The starting design is a nanobody modelled against a plasmid stabilization protein from the Rhizobium/Agrobacterium group. All structures and binding changes described here are computed predictions, not measurements.

Target sequence: MKLRFTPDAVRDLEELRDWLMPRSPSGHRHVVSAIRAALLRIQDQPQSGRPTARPDIREAIEPRYGFILPYTVRGNVLWVLRVYNARRHPLIWTDDSFG

Starting design: QVQLQESGGGLVQAGGSLRLSCAASGRTSSIGQTGWYRQAPGKEREFVATISSGGSTNYADSVKGRFTISRDNAKNTVYLQMNSLKPEDTAVYYCAAMTWFLAALGLDSEPLYPYWGQGTQVTVSS

Co-folded model of the target and the binder:
């Protein structure tokens, strides 16, 4: 199944990199690895995400850092809609989360 | 976001050379990797070459030793120098770019490129 990212999702990832890379390059590598693992899981098992109020939208939960990846499947394409953390502002950049 | 425009395509005799250009505009500092892909009539689009912002390059086996990808950061332009051209190199050549985070994911897949140019035709006559 092909993975694609919406413009919003691309922007989410760029903002994450812009914040994280100057503060913790090793944390950036770990976050990249964790998001990659979540993406590979939903690519292999598109029904593995939790349901949402929208029947066409599911959410992958990245368990290490708490990222949420809402996605929808259209034909042969899995669209990643956003990449965010519910605790984003105060929690995503706490020193406890990055080494 | 990022806009890409290819140029430099054309008609050339077998054994000849062409240089393609991919000019980027918009948020060009966000580009982590640029690639060239090509599509011949009746075939699927195929990988040709990539260059990372750090300068690492990769080539399809069919073009190694004949094609060279390079970048001019001052002009926000990526080049594809194509030497020793063969009729089987005839295709529409597309420039594509992905951002730093996407490139770092390492998911070797053409669908992950969010930005594409409109293509430039290269025709190699025998």

The binder sits on the target through its CDR3 loop. Binder residues F101, A104, L105 and L107 cover a largely hydrophobic helical surface that includes target L13, V32, I35 and L39. Nearby, binder T99 and W100 meet target E14 and R17, while binder P111 and L112 lie along the target strand running from K2 to F5.

## Round 1: L105I+P111L

Binder L105 rests against target R36 and L39, with a backbone hydrogen bond to R36, and P111 touches target K2. The pair of swaps is strongly disfavored by the calculation. No reliable pose emerges, so neither swap can be singled out, and the start remains the working design.

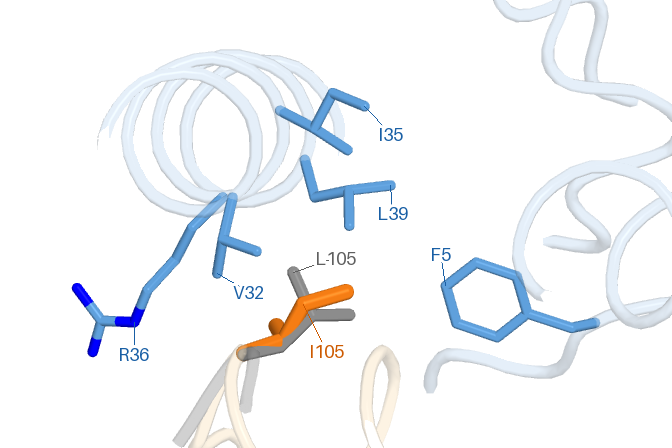
L105I beside target V32, R36 and L39, with the old side chain gray, the new one orange and target residues blue. Each close-up shows one of several predicted models, with close polar atoms joined by dashes; the text counts only contacts that most of the models share.

## Round 2: P114V

Binder P114 lies against target V10. The calculation favors valine here, and P114V joins the working design. V114 keeps the same partner, while binder L112 loses contact with target L3. The contacts do not explain the gain, though removing proline may relax the loop.

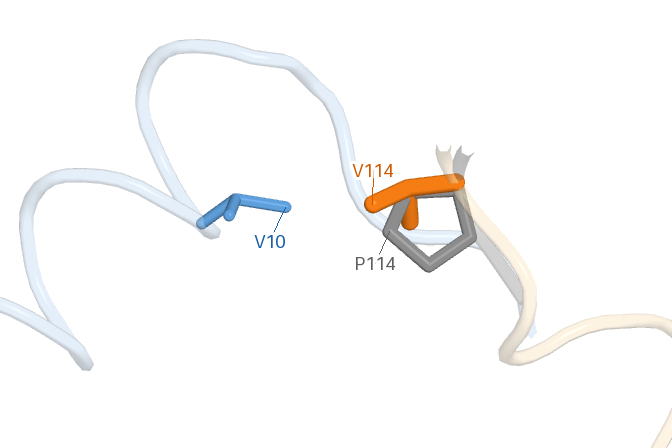
P114V next to target V10.

## Round 3: P111V

In the working design, P111 touches target K2 and R4. This swap is disfavored by the calculation, so proline stays. Valine reaches only K2, and losing R4 may account for the drop.

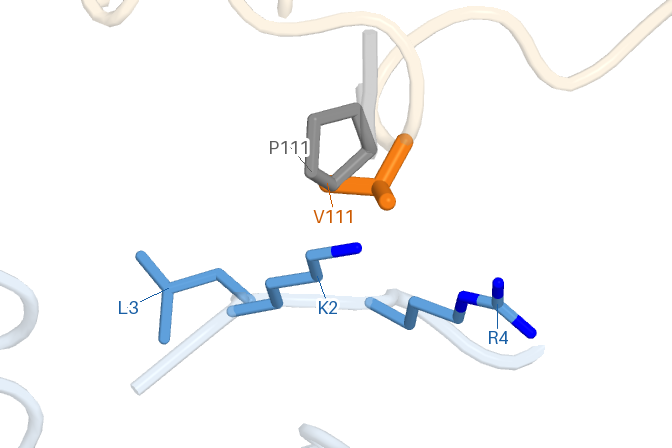
P111V beside target K2, L3 and R4.

## Round 4: F101Y+P111D

Binder F101 nestles among target L13, L16, V32 and I35, while P111 meets target K2 and R4. The calculation strongly disfavors the combination, which is dropped. There is no dependable pose to inspect. A hydroxyl may suit that nonpolar pocket poorly, but this round cannot separate the swaps.

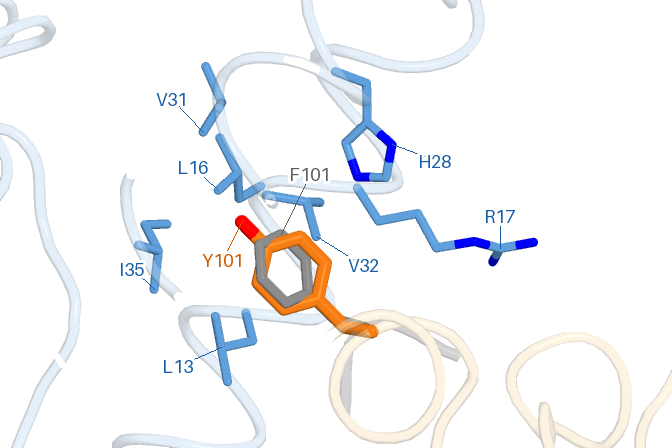
F101Y among target L13, L16, V32 and I35.

## Round 5: S29E

Binder S29, in CDR1, only grazes target R17. The calculation is essentially indifferent to the swap, and serine is retained. Glutamate could in principle pair with arginine, but E29 makes no lasting target contact, probably because it sits at the rim of the interface.

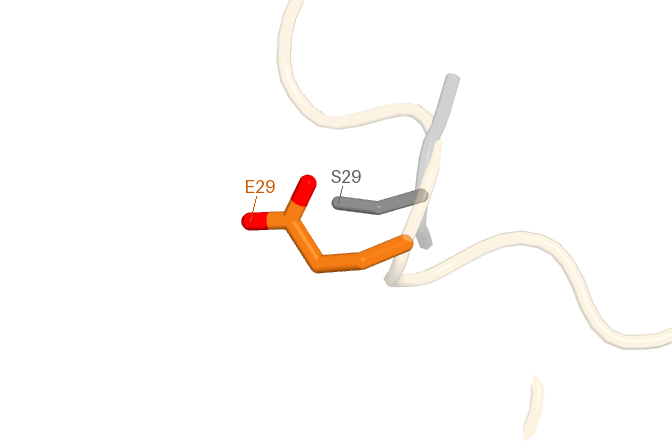
S29E, with no target residue near enough to be drawn.

## Round 6: W100V+A104G+P111D

Binder W100 leans on target R17, A104 on target V32, and P111 on target K2 and R4. Together the swaps are favored by the calculation, and all three are carried forward.

V100 still meets R17, and G104 only brushes V32. D111 keeps both strand contacts and adds a salt bridge to R4. That charge pairing is a plausible source of the gain, although its effect is not isolated.

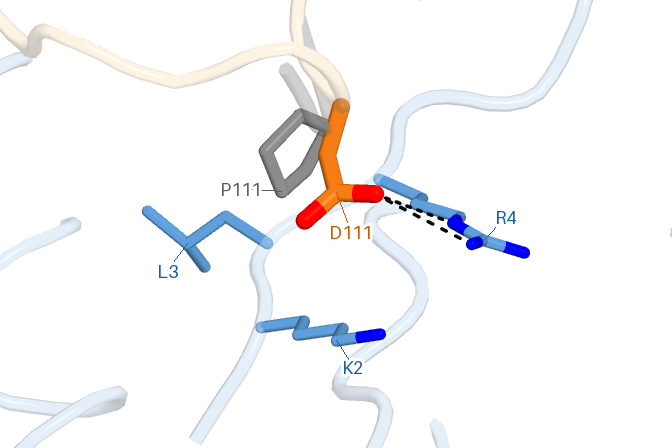
P111D alongside target K2, L3 and R4.

## Round 7: S29D+T99K+D111E

Binder S29 skims target R17, T99 touches target E14, and D111 pairs with target R4. The calculation disfavors this set, leaving the working design unchanged.

K99 and E111 form salt bridges with E14 and R4 respectively, while D29 finds no steady partner. However, the pose shifts, separating binder R27 from its salt bridge partner, target D18, and binder F101 from target L16. Such losses may outweigh the new contacts.

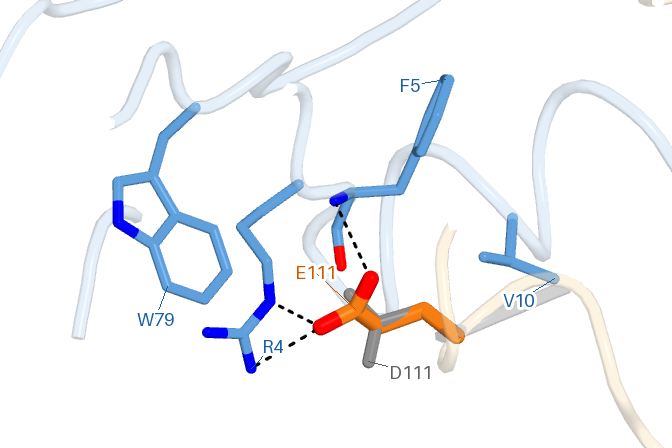
D111E near target R4 and F5, with the old binder laid onto the new pose.

## Round 8: F101Y+L105E+L112Y

Binder F101 occupies the hydrophobic pocket, L105 contacts target R36 and L39, and L112 contacts target F5. This variant is heavily disfavored by the calculation and is set aside. It yields no trustworthy pose. Adding polar groups at three nonpolar contacts is a likely cause, with each swap's share unknown.

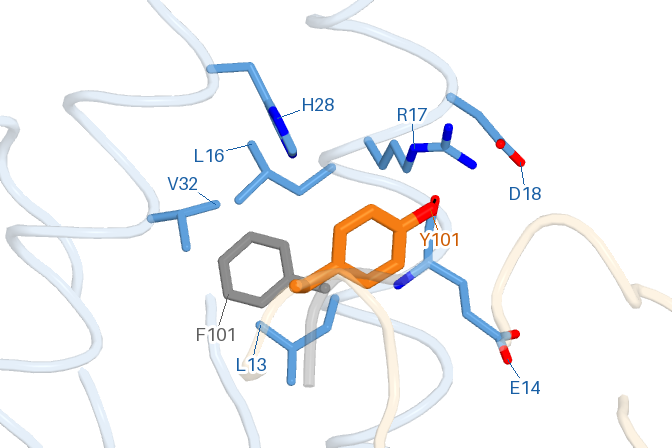
F101Y surrounded by target L13, L16, R17 and V32.

## Round 9: T99S+L105V

Binder T99 sits against target E14, and L105 against target R36 and L39. The calculation strongly disfavors shortening both, so neither swap is kept. The binder cannot be placed with confidence. Valine may lack leucine's reach, though the serine could also contribute.

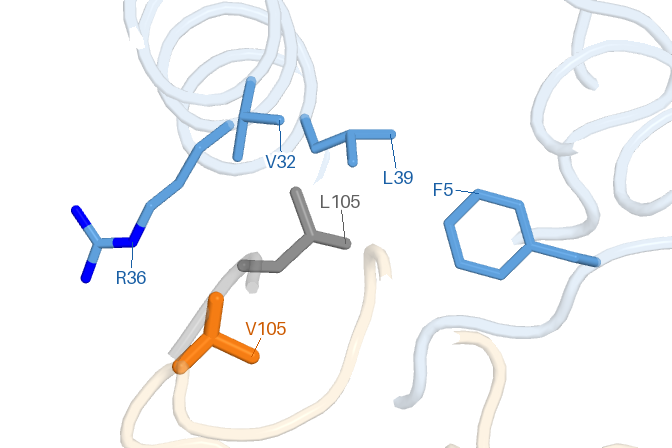
L105V near target R36 and L39, with the variant laid onto the earlier design's pose.

## Round 10: V100G+G104S

Binder V100 contacts target R17, while G104 hardly reaches target V32. The calculation favors this pair, and both enter the working design.

S104 now packs against V32, and binder G100 and F101 each gain a backbone hydrogen bond to target E14. F101 also picks up target R17, and binder L107 meets target R36. Glycine may let the backbone settle closer while serine fills a small gap, but the credit belongs to the pair.

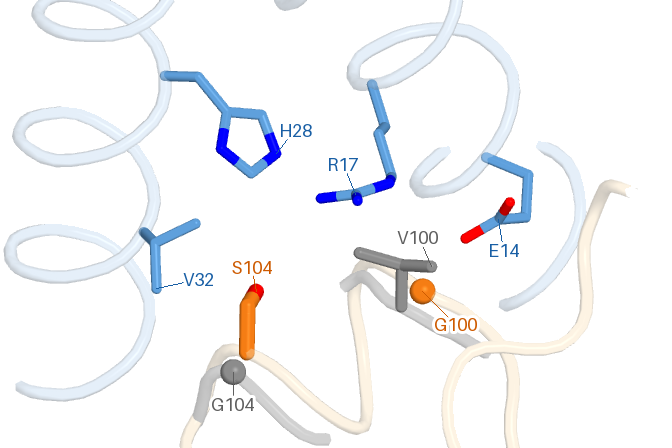
G104S and V100G with target E14, R17, H28 and V32.

## Round 11: F101T+L102N

Binder F101 now touches target L13, L16, R17, V32 and I35, and L102 touches target F5. These smaller, polar replacements are disfavored by the calculation and discarded. In a shifted pose, T101 contacts R17 and hydrogen bonds to target H28, while N102 merely grazes L13. The new hydrogen bond apparently cannot repay the lost hydrophobic packing.

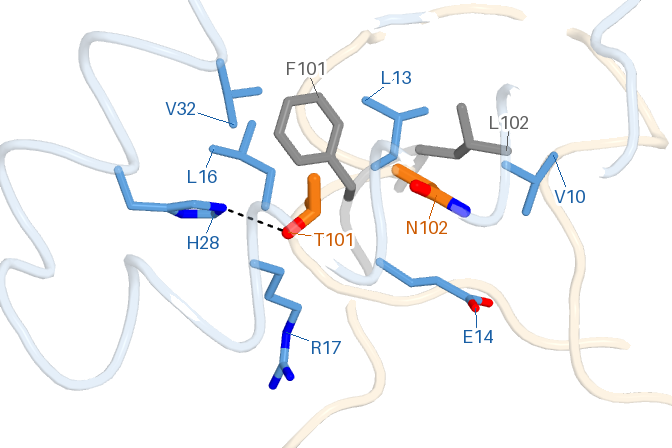
F101T and L102N near target L13, R17 and H28.

## Round 12: S104Y

Binder S104 rests on target V32. Tyrosine is strongly disfavored by the calculation, so serine stays. Y104 keeps V32 and adds target H28, so the contacts alone do not explain the drop. The ring may be too bulky for a site that accommodates alanine, glycine and serine.

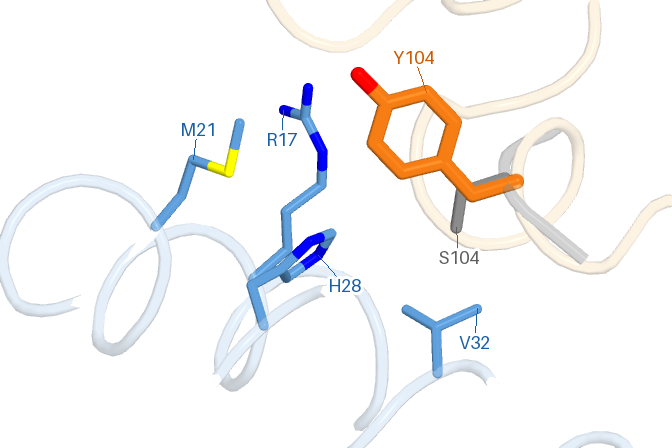
S104Y beside target R17, M21, H28 and V32.

## Round 13: S30T+F101H+D111Q

Binder S30 lightly touches target E14, F101 fills the pocket, and D111 pairs with target R4. The calculation disfavors the trio by a wide margin, and none is adopted.

The pose moves, and T30 just brushes target R17. H101 hydrogen bonds to target H28 and the L13 backbone but loses L16, V32 and I35. Q111 touches R4 without a salt bridge. Both the lost packing and the lost charge could matter.

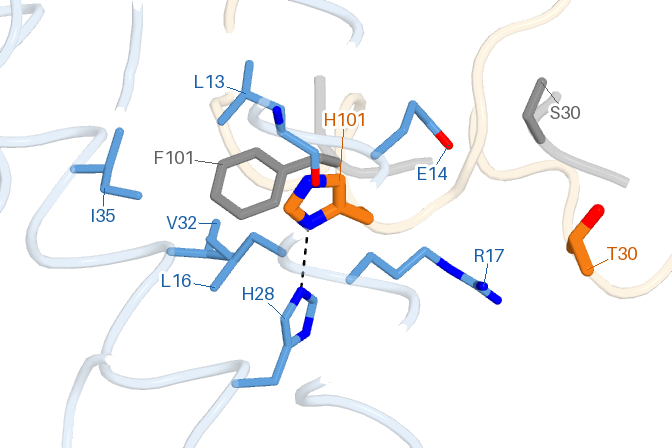
F101H and S30T with target L13, E14, R17 and H28.

## Round 14: D111K

Binder D111 lies against target K2 and forms its salt bridge with target R4. Reversing the charge is disfavored by the calculation, and aspartate remains. K111 still touches both residues but puts a positive charge close to R4, which suggests that repulsion has replaced attraction.

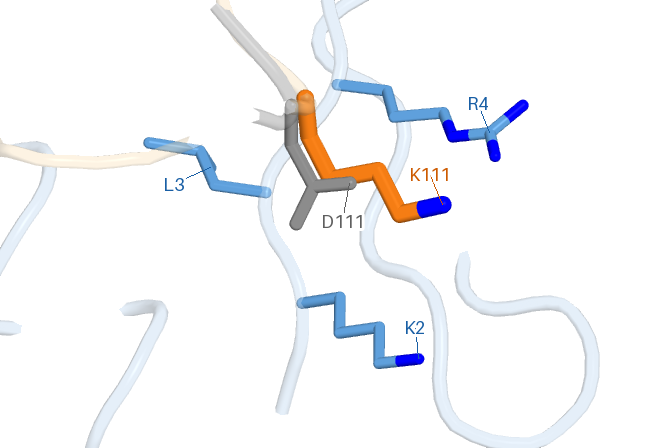
D111K next to target K2, L3 and R4.

## Round 15: F101Y

Binder F101, whose pocket includes target L16 and I35, is now swapped alone. The calculation strongly disfavors tyrosine, so phenylalanine is kept.

Y101 hydrogen bonds to the backbone of target L13 but loses L16 and I35. The pose shifts, and binder T99, L102 and S104 part from target E14, F5 and V32 respectively. The pocket seems unable to take even one added hydroxyl without displacing the loop.

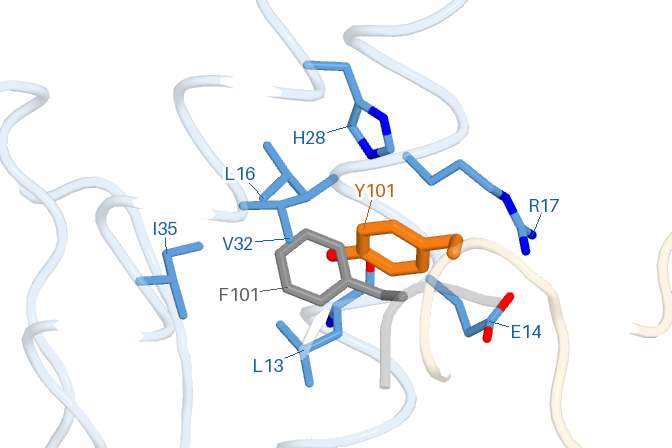
F101Y amid target L13, L16, H28, V32 and I35.

## Round 16: L105G

Binder L105 lies across target R36 and L39. Removing its side chain is sharply disfavored by the calculation, and leucine stays. No credible pose remains. Glycine probably both forfeits the packing and loosens the backbone that hydrogen bonds to R36.

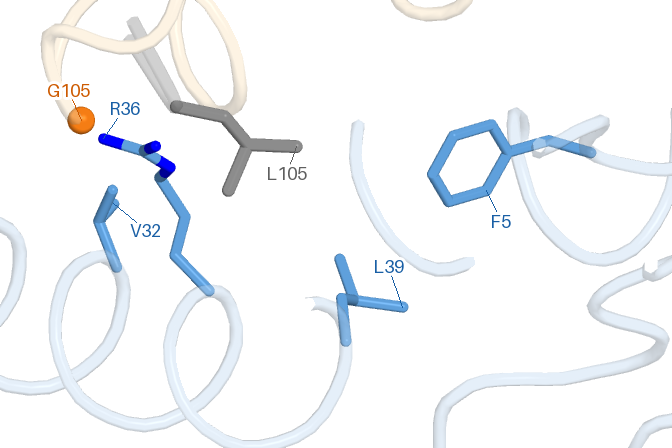
L105G near target F5, V32, R36 and L39.

## What the target wants

The best design overall is the working design from round 10, which the calculation strongly favors over the start. Its net changes are W100G+A104S+P111D+P114V.

Final design: QVQLQESGGGLVQAGGSLRLSCAASGRTSSIGQTGWYRQAPGKEREFVATISSGGSTNYADSVKGRFTISRDNAKNTVYLQMNSLKPEDTAVYYCAAMTGFLASLGLDSEDLYVYWGQGTQVTVSS

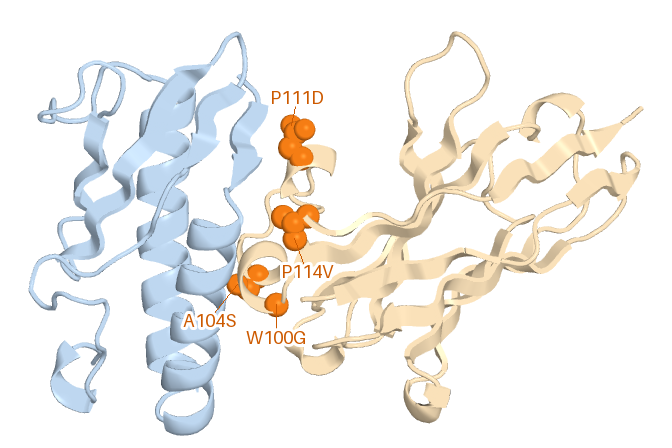
The whole final complex, with the target pale blue, the binder pale orange and side chains that differ from the start as orange spheres.

The predictions favor a hydrophobic core built on binder F101 and L105. Phenylalanine fills the pocket formed by target L13, L16, V32 and I35, and leucine covers target R36 and L39. Every variant altering either is disfavored, including single swaps at both positions. Binder L102 and L112 extend this nonpolar surface over target F5, and valine is preferred to proline at binder position 114, beside target V10.

Around that core, the predictions favor small residues at binder positions 100 and 104, with glycine and serine the best pairing tried, and aspartate at 111 facing target R4. Binder T99 and the backbone of G100 and F101 hydrogen bond to target E14, while binder R27 pairs with target D18.

For predicted binding, the things to avoid are polar groups at binder position 101, a shortened side chain at 105, a bulky ring at 104 and positive charge at 111. An added hydrogen bond or salt bridge is unlikely to help if it comes at the cost of the loop's hydrophobic packing.